User: The target is a DUF2262 domain-containing protein from Pseudomonadota.

Target sequence: MFELLRNIFKPKKRRTIEHPVLGELQLEQGSKGTFWLREAYFDGELTICVDTVGEALPSDAQVKFYQWVMSSIESIYKTVAVELESLHHNMQSKAVDAEWKKSFRLAGFDVPLEGNRNLSWELTFECLTDNSGHLYTCHFENGTLADVSIDT

Starting minibinder: MEVYEIEFDDGKWGLVLYPDFEDDDGEAEFVRVYFYDEEDDEYRLVAVIEPEGPGKKFTRKEVKRLARKYARLLRKEGFSVRISRKEKEEFLRR

Here is the predicted structure of the unmutated complex.
């Protein structure tokens, strides 16, 4: 365990690409496979993980998945709103604004292999009305919302 | 600044992100990363992370973003993870 964690935190060069749609991606190696990471450097930027096999570049289907999420945030929020807003109310004792974008913003998401929405993937909203900026992570499995969790 | 703990493998293990050398504006020069093993009940330094870019320091939001990044990386390794935020006096009295 300790040596695995040292490798994760060890300063080292990562293969980096500039993708025309996804931006700057760093290749990360994990025990269950590789993925391309887009880091958020400035406030309001997204953290994106694009699952891959070996060092294969993001596929056209994965780019379409990314574009679908970006164009569909409103409908995705509506899918998760009941559970997310209930959890927010219970944890913060505050109602969510009728204009939900005043309370939450997209913080990041996963792009599964082949952009397959039926695979397991996560999407994260950041709370804007809390100075601590709690994160709400929406877990999707088999094409539906499976769970919402909050960082405390 | 606050300390972030990333608990994984059902709380058997933890990473503690400890922002250090805070200036008068409350921004940190480094983030020290400690590994906690419940069995040993001991914190071991595993990394010292510097901010990217000349003259940059870690803000509160940047430290939180770093915790989110490493939690996501641990999830990619197959662990269930939980992030929590705690006061410095609850950790590391060395």
């Amino acid at each position: 365990m300790f040596e695995l964690l040292r490798n994760i935190f060890k300063p080292k060069k990562r293969r980096t690409i500039e993708h025309p749609v996804l931006g700057e991606l760093q290749l990360e190696q994990g025990s269950k496979g590789t993925f391309w990471l887009r880091e958020a450097y400035f406030d309001g930027e997204l953290t994106i993980c694009v699952d891959t096999v070996g060092e294969a570049l993001p596929s056209d289907a994965q780019v379409k998945f990314y574009q679908w999420v970006m164009s569909s945030i409103e409908s995705i929020y509506k899918t998760v709103a009941v559970e997310l807003e209930s959890l927010h109310h219970n944890m913060q004792s505050k109602a969510v604004d009728a204009e939900w974008k005043k309370s939450f913003r997209l913080a990041g998401f996963d792009v599964p292999l082949e952009g397959n929405r039926n695979l397991s993937w996560e999407l994260t909203f950041e709370c804007l009305t809390d100075n601590s900026g709690h994160l709400y992570t929406c877990h999707f499995e088999n094409g539906t919302l499976a769970d919402v969790s909050i960082d405390t | 600044m606050e300390v972030y703990e990333i608990e994984f493998d059902d709380g058997k293990w933890g990473l503690v992100l400890y922002p250090d050398f805070e200036d008068d504006d409350g921004e940190a020069e480094f983030v020290r990363v400690y590994f906690y093993d419940e069995e040993d009940d001991e914190y071991r330094l595993v990394a010292v992370i510097e901010p990217e870019g000349p003259g940059k320091k870690f803000t509160r939001k940047e430290v939180k973003r770093l915790a989110r990044k490493y939690a996501r990386l641990l999830r990619k390794e197959g662990f269930s993870v939980r992030i929590s935020r705690k006061e410095k006096e609850e950790f590391l009295r060395r």

Advisor: None of these binders has been made or tested, so all structures and binding effects are predictions.

User: Is it correct that the binder mutant L15Y/E77H outperforms the starting design?

Advisor: No, it is predicted to underperform. Strand position 15 gains an aromatic ring and helix position 77 loses a negative charge. Neither design docks reliably, so contacts cannot explain the drop.

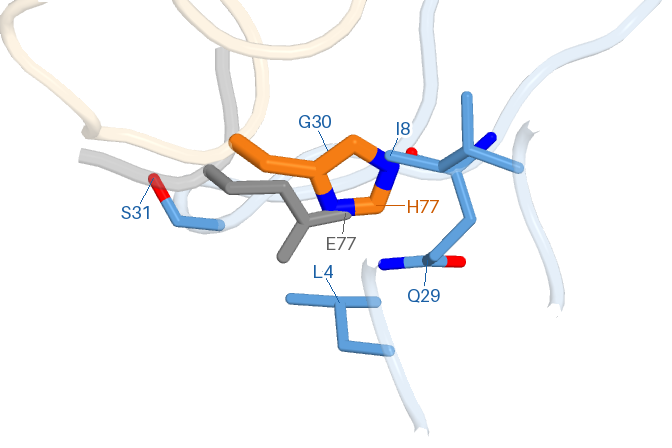
E77H near target Leu4, Ile8 and Ser31, with the old side chain gray, the new one orange and target residues blue. Throughout, dashed lines are the polar contacts of just the one model drawn; the text goes by what most predictions agree on, which may be fewer bonds.

User: Does W13M/K64Q compromise recognition of the target?

Advisor: No, predicted recognition is about the same, so the starting design stays. A flexible methionine replaces a strand tryptophan and a helix lysine becomes neutral, with the binding mode still uncertain.

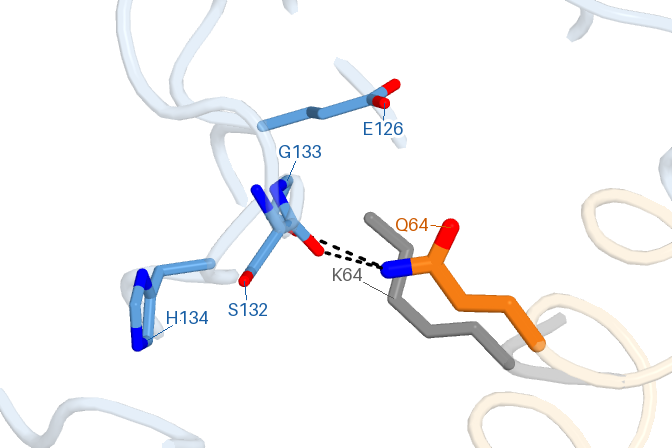
K64Q with target Glu126, Ser132 and Gly133.

User: How should R72K/L74I rank against the starting design?

Advisor: Below it in predicted binding. Both helix mutations are conservative, although isoleucine's branching generally suits helices less well. There is no dependable complex to show a cause.

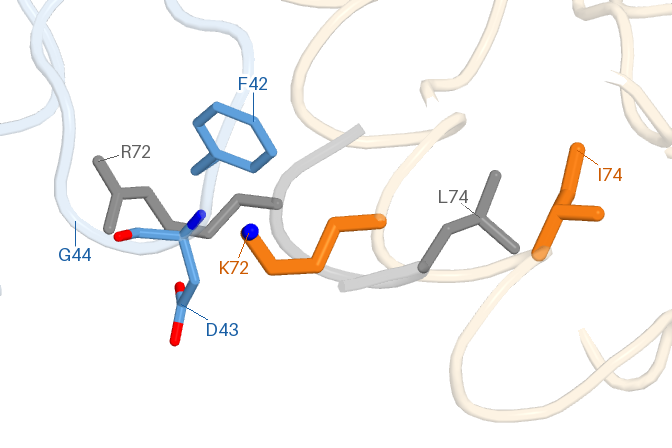
R72K and L74I with target Phe42, Asp43 and Gly44, the old binder overlaid on the new pose.

User: After K61H/G78Y, does the binder attach better?

Advisor: No, it is expected to attach less well. The helix loses a lysine's charge and a loop trades flexible glycine for a bulky ring, but their contacts are unresolved.

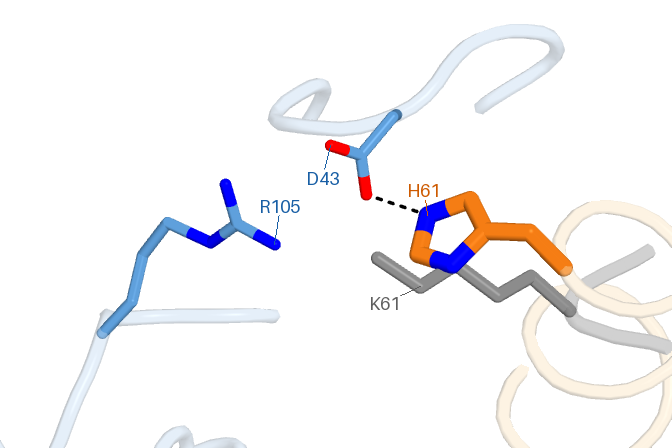
K61H with target Asp43 and Arg105.

User: Can R75I/E77I out-bind the starting design?

Advisor: No, it falls short in the prediction. Two charged helix residues become hydrophobic and branched, and the binder still finds no clear place on the target.

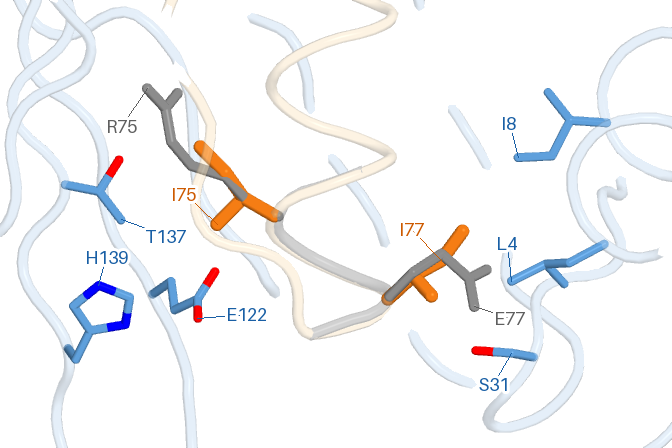
R75I and E77I with target Leu4, Ile8 and Glu122, the old binder overlaid on the new pose.

User: Is it correct that R72S/L74S outperforms the starting design?

Advisor: No, its computed binding is weaker. Serines offer less surface and may destabilize the helix, though no reliable contacts support that inference.

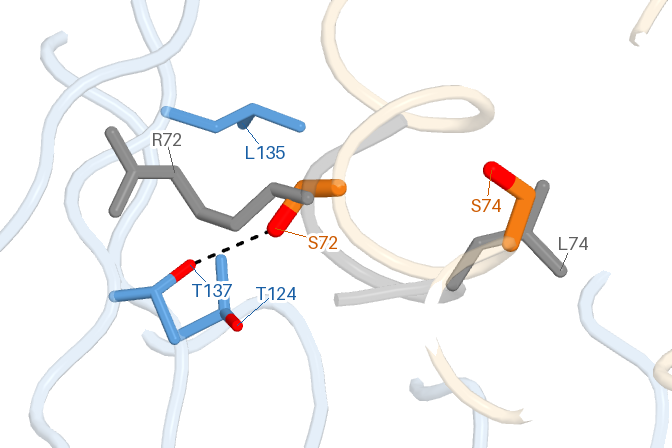
R72S and L74S with target Thr124, Leu135 and Thr137, the old binder overlaid on the new pose.

User: Does K56E/R65K compromise recognition?

Advisor: No, modelled recognition is essentially unchanged, and neither mutation is kept. Reversing a loop charge while preserving a helix charge leaves the docking unsettled.

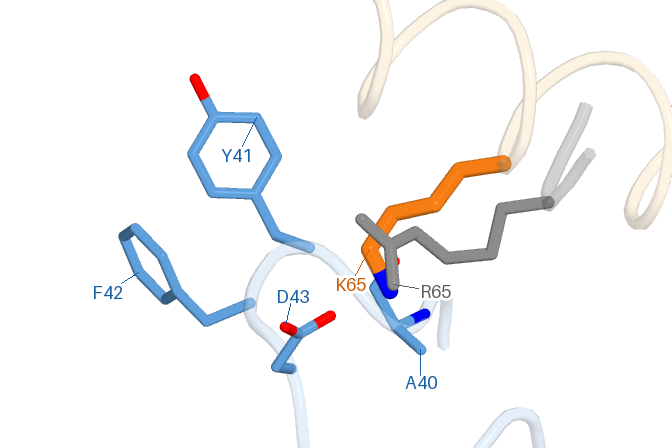
R65K with target Tyr41, Phe42 and Asp43.

User: Where does I49F/I83N rank?

Advisor: Level with the starting design in predicted binding, so it is set aside. One strand isoleucine becomes aromatic and another polar, without a defined interface emerging.

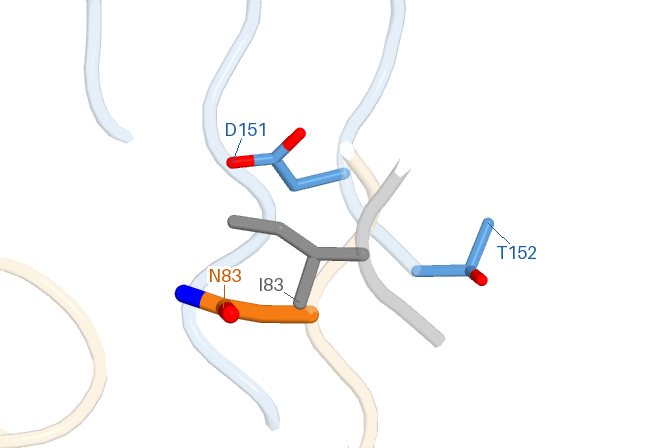
I83N with target Asp151 and Thr152.

User: Does the binder attach better after R65A/L74P?

Advisor: No, it is predicted to attach less well. Alanine removes a charge and proline may disrupt the helix, but there is no trustworthy pose to check.

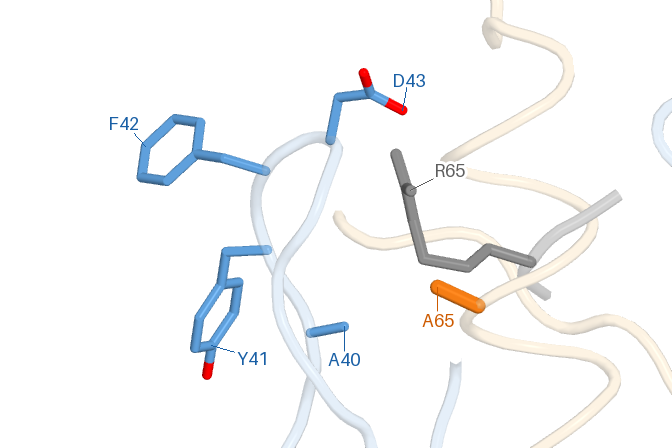
R65A with target Tyr41, Phe42 and Asp43.

User: Can L15A/I83V out-bind the starting design?

Advisor: Yes, it is predicted to, and it becomes the best design so far. A credible pose now appears. Binder Ala15 rests against target Phe9, while binder Val83 touches target Asp151 and forms a backbone-to-backbone hydrogen bond with target Thr152. Smaller strand side chains may let the target settle closer, though neither mutation can take sole credit.

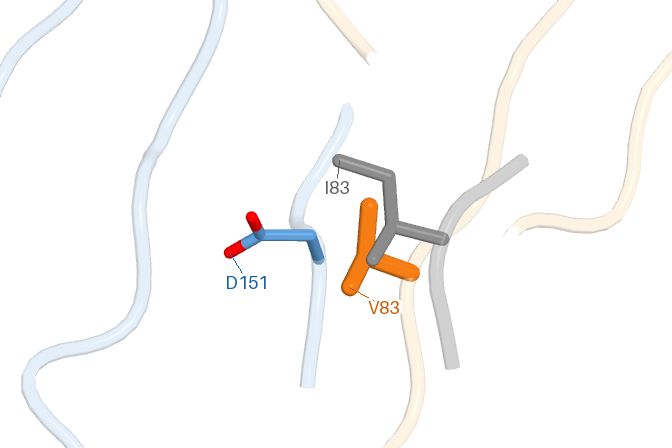
I83V with target Asp151.

User: Is it correct that adding V46Y/L73Y outperforms the best design so far?

Advisor: No, predicted binding is far worse, and the pose becomes uncertain. Beforehand, binder Val46, on a strand, fits against target Phe2, Leu5 and Arg6, and binder Leu73, on the helix, against target Ile8 and Phe35. Tyrosines may be too bulky for these largely hydrophobic sites.

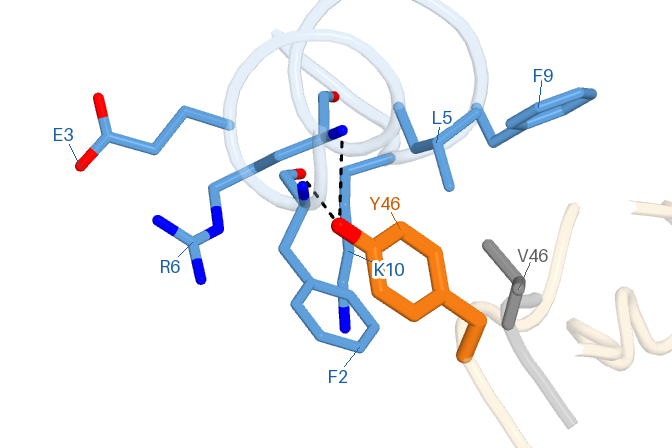
V46Y with target Phe2, Leu5 and Arg6.

User: Does V46Y compromise recognition when paired with R72H?

Advisor: Yes, predicted recognition suffers. Binder Tyr46 loses valine's contact with target Phe2, but reaches Phe9 and hydrogen-bonds with Lys10 and the Arg6 backbone. Binder His72 still touches target Thr47 and Cys49, but loses arginine's salt bridge to Asp110 and hydrogen bonds to Phe109 and Thr124. Since a pose survives here, L73Y probably contributes to the previous mutant's larger drop.

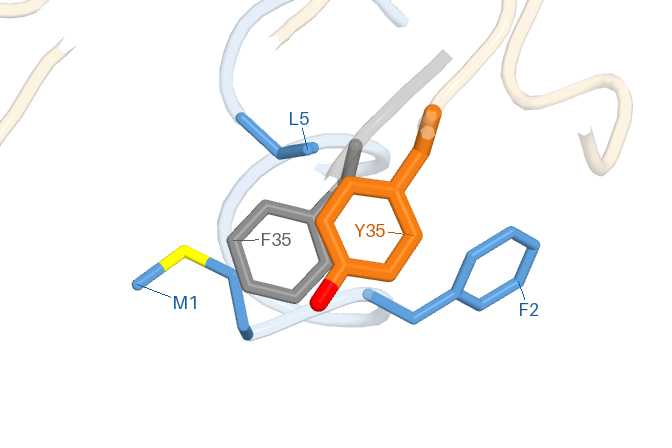
F35Y with target Met1, Phe2 and Leu5.

User: Before going on, how should F35Y/R75W rank against the best design so far?

Advisor: Far below it in predicted binding, with no reliable docking. Binder Phe35, on a strand, lies against target Met1, Phe2 and Leu5, a greasy patch where an added hydroxyl may be costly. Binder Arg75 only grazes target Glu122 and Thr137, but tryptophan there could also hurt. The predicted drop is larger than for V46Y/R72H, which retains a pose.

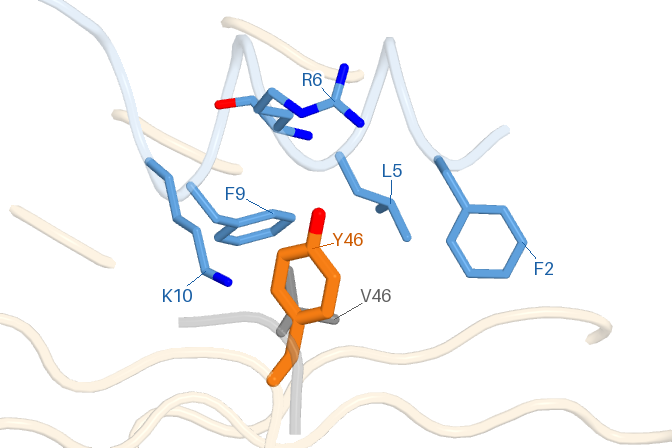
V46Y, in the mutant with R72H, beside target Leu5, Phe9 and Lys10.

User: After R68V/R75I, does the binder attach better?

Advisor: No, modelled attachment weakens. Binder Arg68 forms a salt bridge with target Glu126, hydrogen-bonds to the Gly133 backbone and leans on Leu135, whereas valine merely brushes Leu135. Binder position 75 stays marginal, so the lost polar contacts are the likelier cause. Binder Val46 also loses target Leu5 and Arg6.

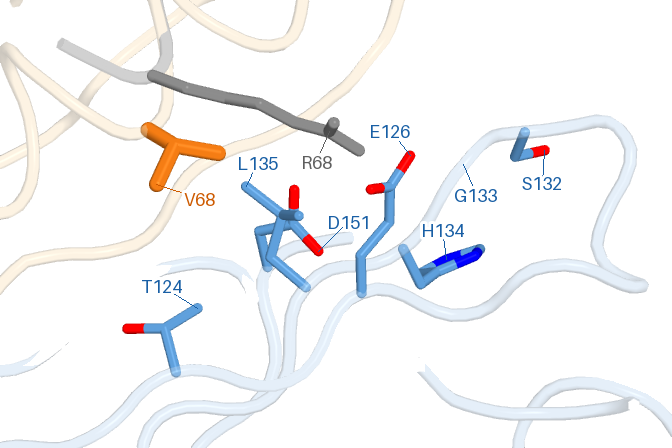
R68V with target Glu126, Gly133 and Leu135.

User: Can R44I/K76I out-bind the best design so far?

Advisor: No, it is predicted to fall far short, losing its defined pose. Beforehand, binder Arg44, on a strand, touches target Phe2, while binder Lys76 lies along target Phe35 and Cys49 and pairs with Asp51. Isoleucine has neither the reach nor the charge for that salt bridge, which may explain part of the loss.

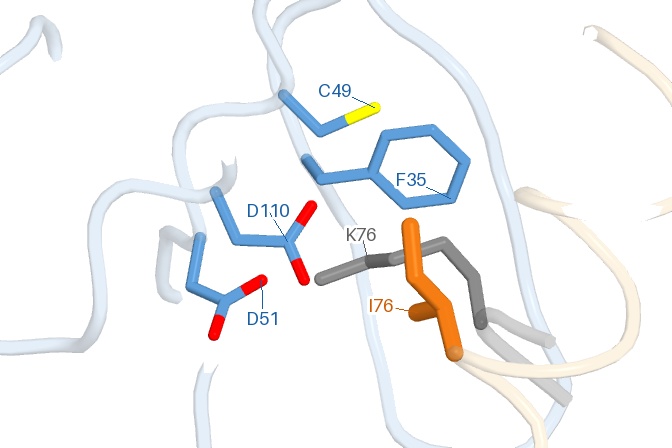
K76I with target Phe35, Cys49 and Asp51.

User: Is it correct that W13Y/R72K outperforms the best design so far?

Advisor: Yes, predicted binding improves, and both mutations are kept. Binder Tyr13 preserves tryptophan's contact with target Met1. Binder Lys72 gives up arginine's hydrogen bonds but bridges to target Glu122 as well as Asp110. Elsewhere, binder Lys61 pairs with target Asp43 and binder Leu74 meets target Ile8, while binder Arg68 loses its salt bridge. R72K fares worse alongside L74I in the starting design, so its value may depend on context.

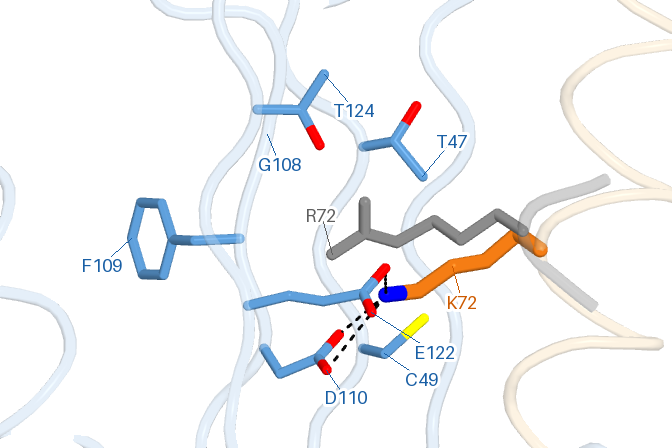
R72K with target Cys49, Asp110 and Glu122.

User: Does Y13V/K64S compromise recognition?

Advisor: Yes, computed recognition declines. Binder Val13 no longer holds target Met1, and binder Ser64 loses lysine's faint contacts with target Glu126 and Gly133. Binder Phe8 and Ala15 also part from target Leu5 and Phe9, respectively, suggesting that the ring at 13 helps seat the target's helix.

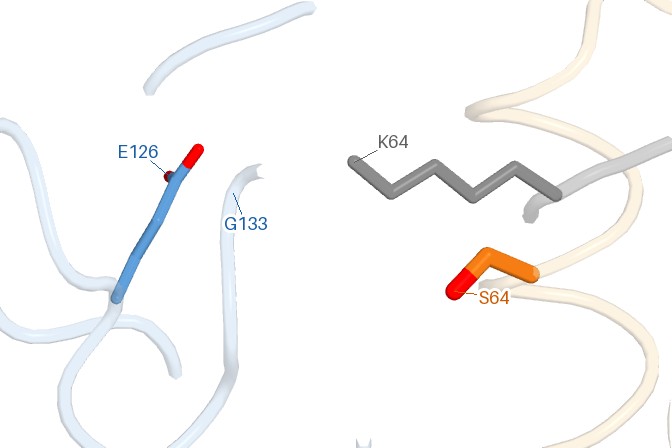
K64S with target Glu126 and Gly133.

User: How should F8L/F79L rank against the best design so far?

Advisor: Far above it in predicted binding, so both mutations are kept. Binder Leu8, on a strand, retains target Leu5 but releases Met1, while binder Leu79, in a loop, retains target Met1 but releases Leu4. Binder Val46, Leu74 and Glu77 gain contacts with target Phe9, Leu5 and Leu4, respectively. Together, the smaller leucines may let the target's helix nestle more closely.

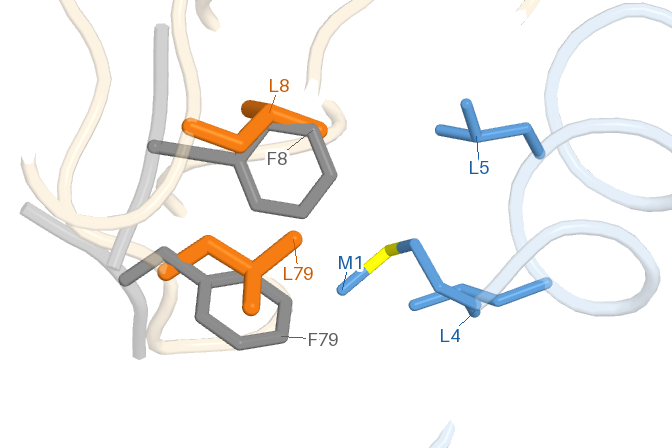
F8L and F79L with target Met1, Leu4 and Leu5.

User: Which design is best overall, and what does this target want?

Advisor: The best carries F8L, W13Y, L15A, R72K, F79L and I83V. It has a confidently modelled interface and far better predicted binding than the start.

Final sequence: MEVYEIELDDGKYGAVLYPDFEDDDGEAEFVRVYFYDEEDDEYRLVAVIEPEGPGKKFTRKEVKRLARKYAKLLRKEGLSVRVSRKEKEEFLRR

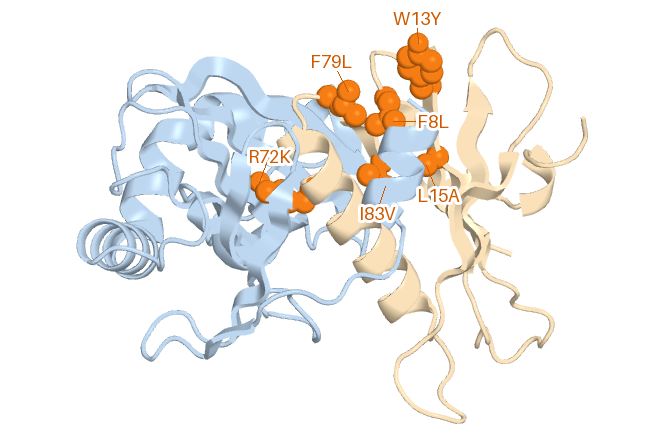
The final complex, with the target pale blue, the binder pale orange and side chains that differ from the start as orange spheres.

The predictions favor a hydrophobic cradle for the target's N-terminal segment, from Met1 to Phe9. On the binder, that means small Ala15, leucines at 8 and 79, a ring at 13, and Phe35, Val46, Leu73 and Leu74.

They also favor long, positive side chains along the binder's helix, facing the target's acids: Lys61 to Asp43, Arg65 and Lys69 to Glu39, Lys72 to Asp110 and Glu122, Arg75 to Asp151, and Lys76 to Asp51. Binder Arg68 and Val83 add hydrogen bonds to the target's backbone.

Because the mutations come in pairs, individual effects remain inferences. Still, the predictions argue against tyrosine at binder positions 35, 46 or 73, valine at 13, and uncharged replacements at 68, 72, 75 or 76.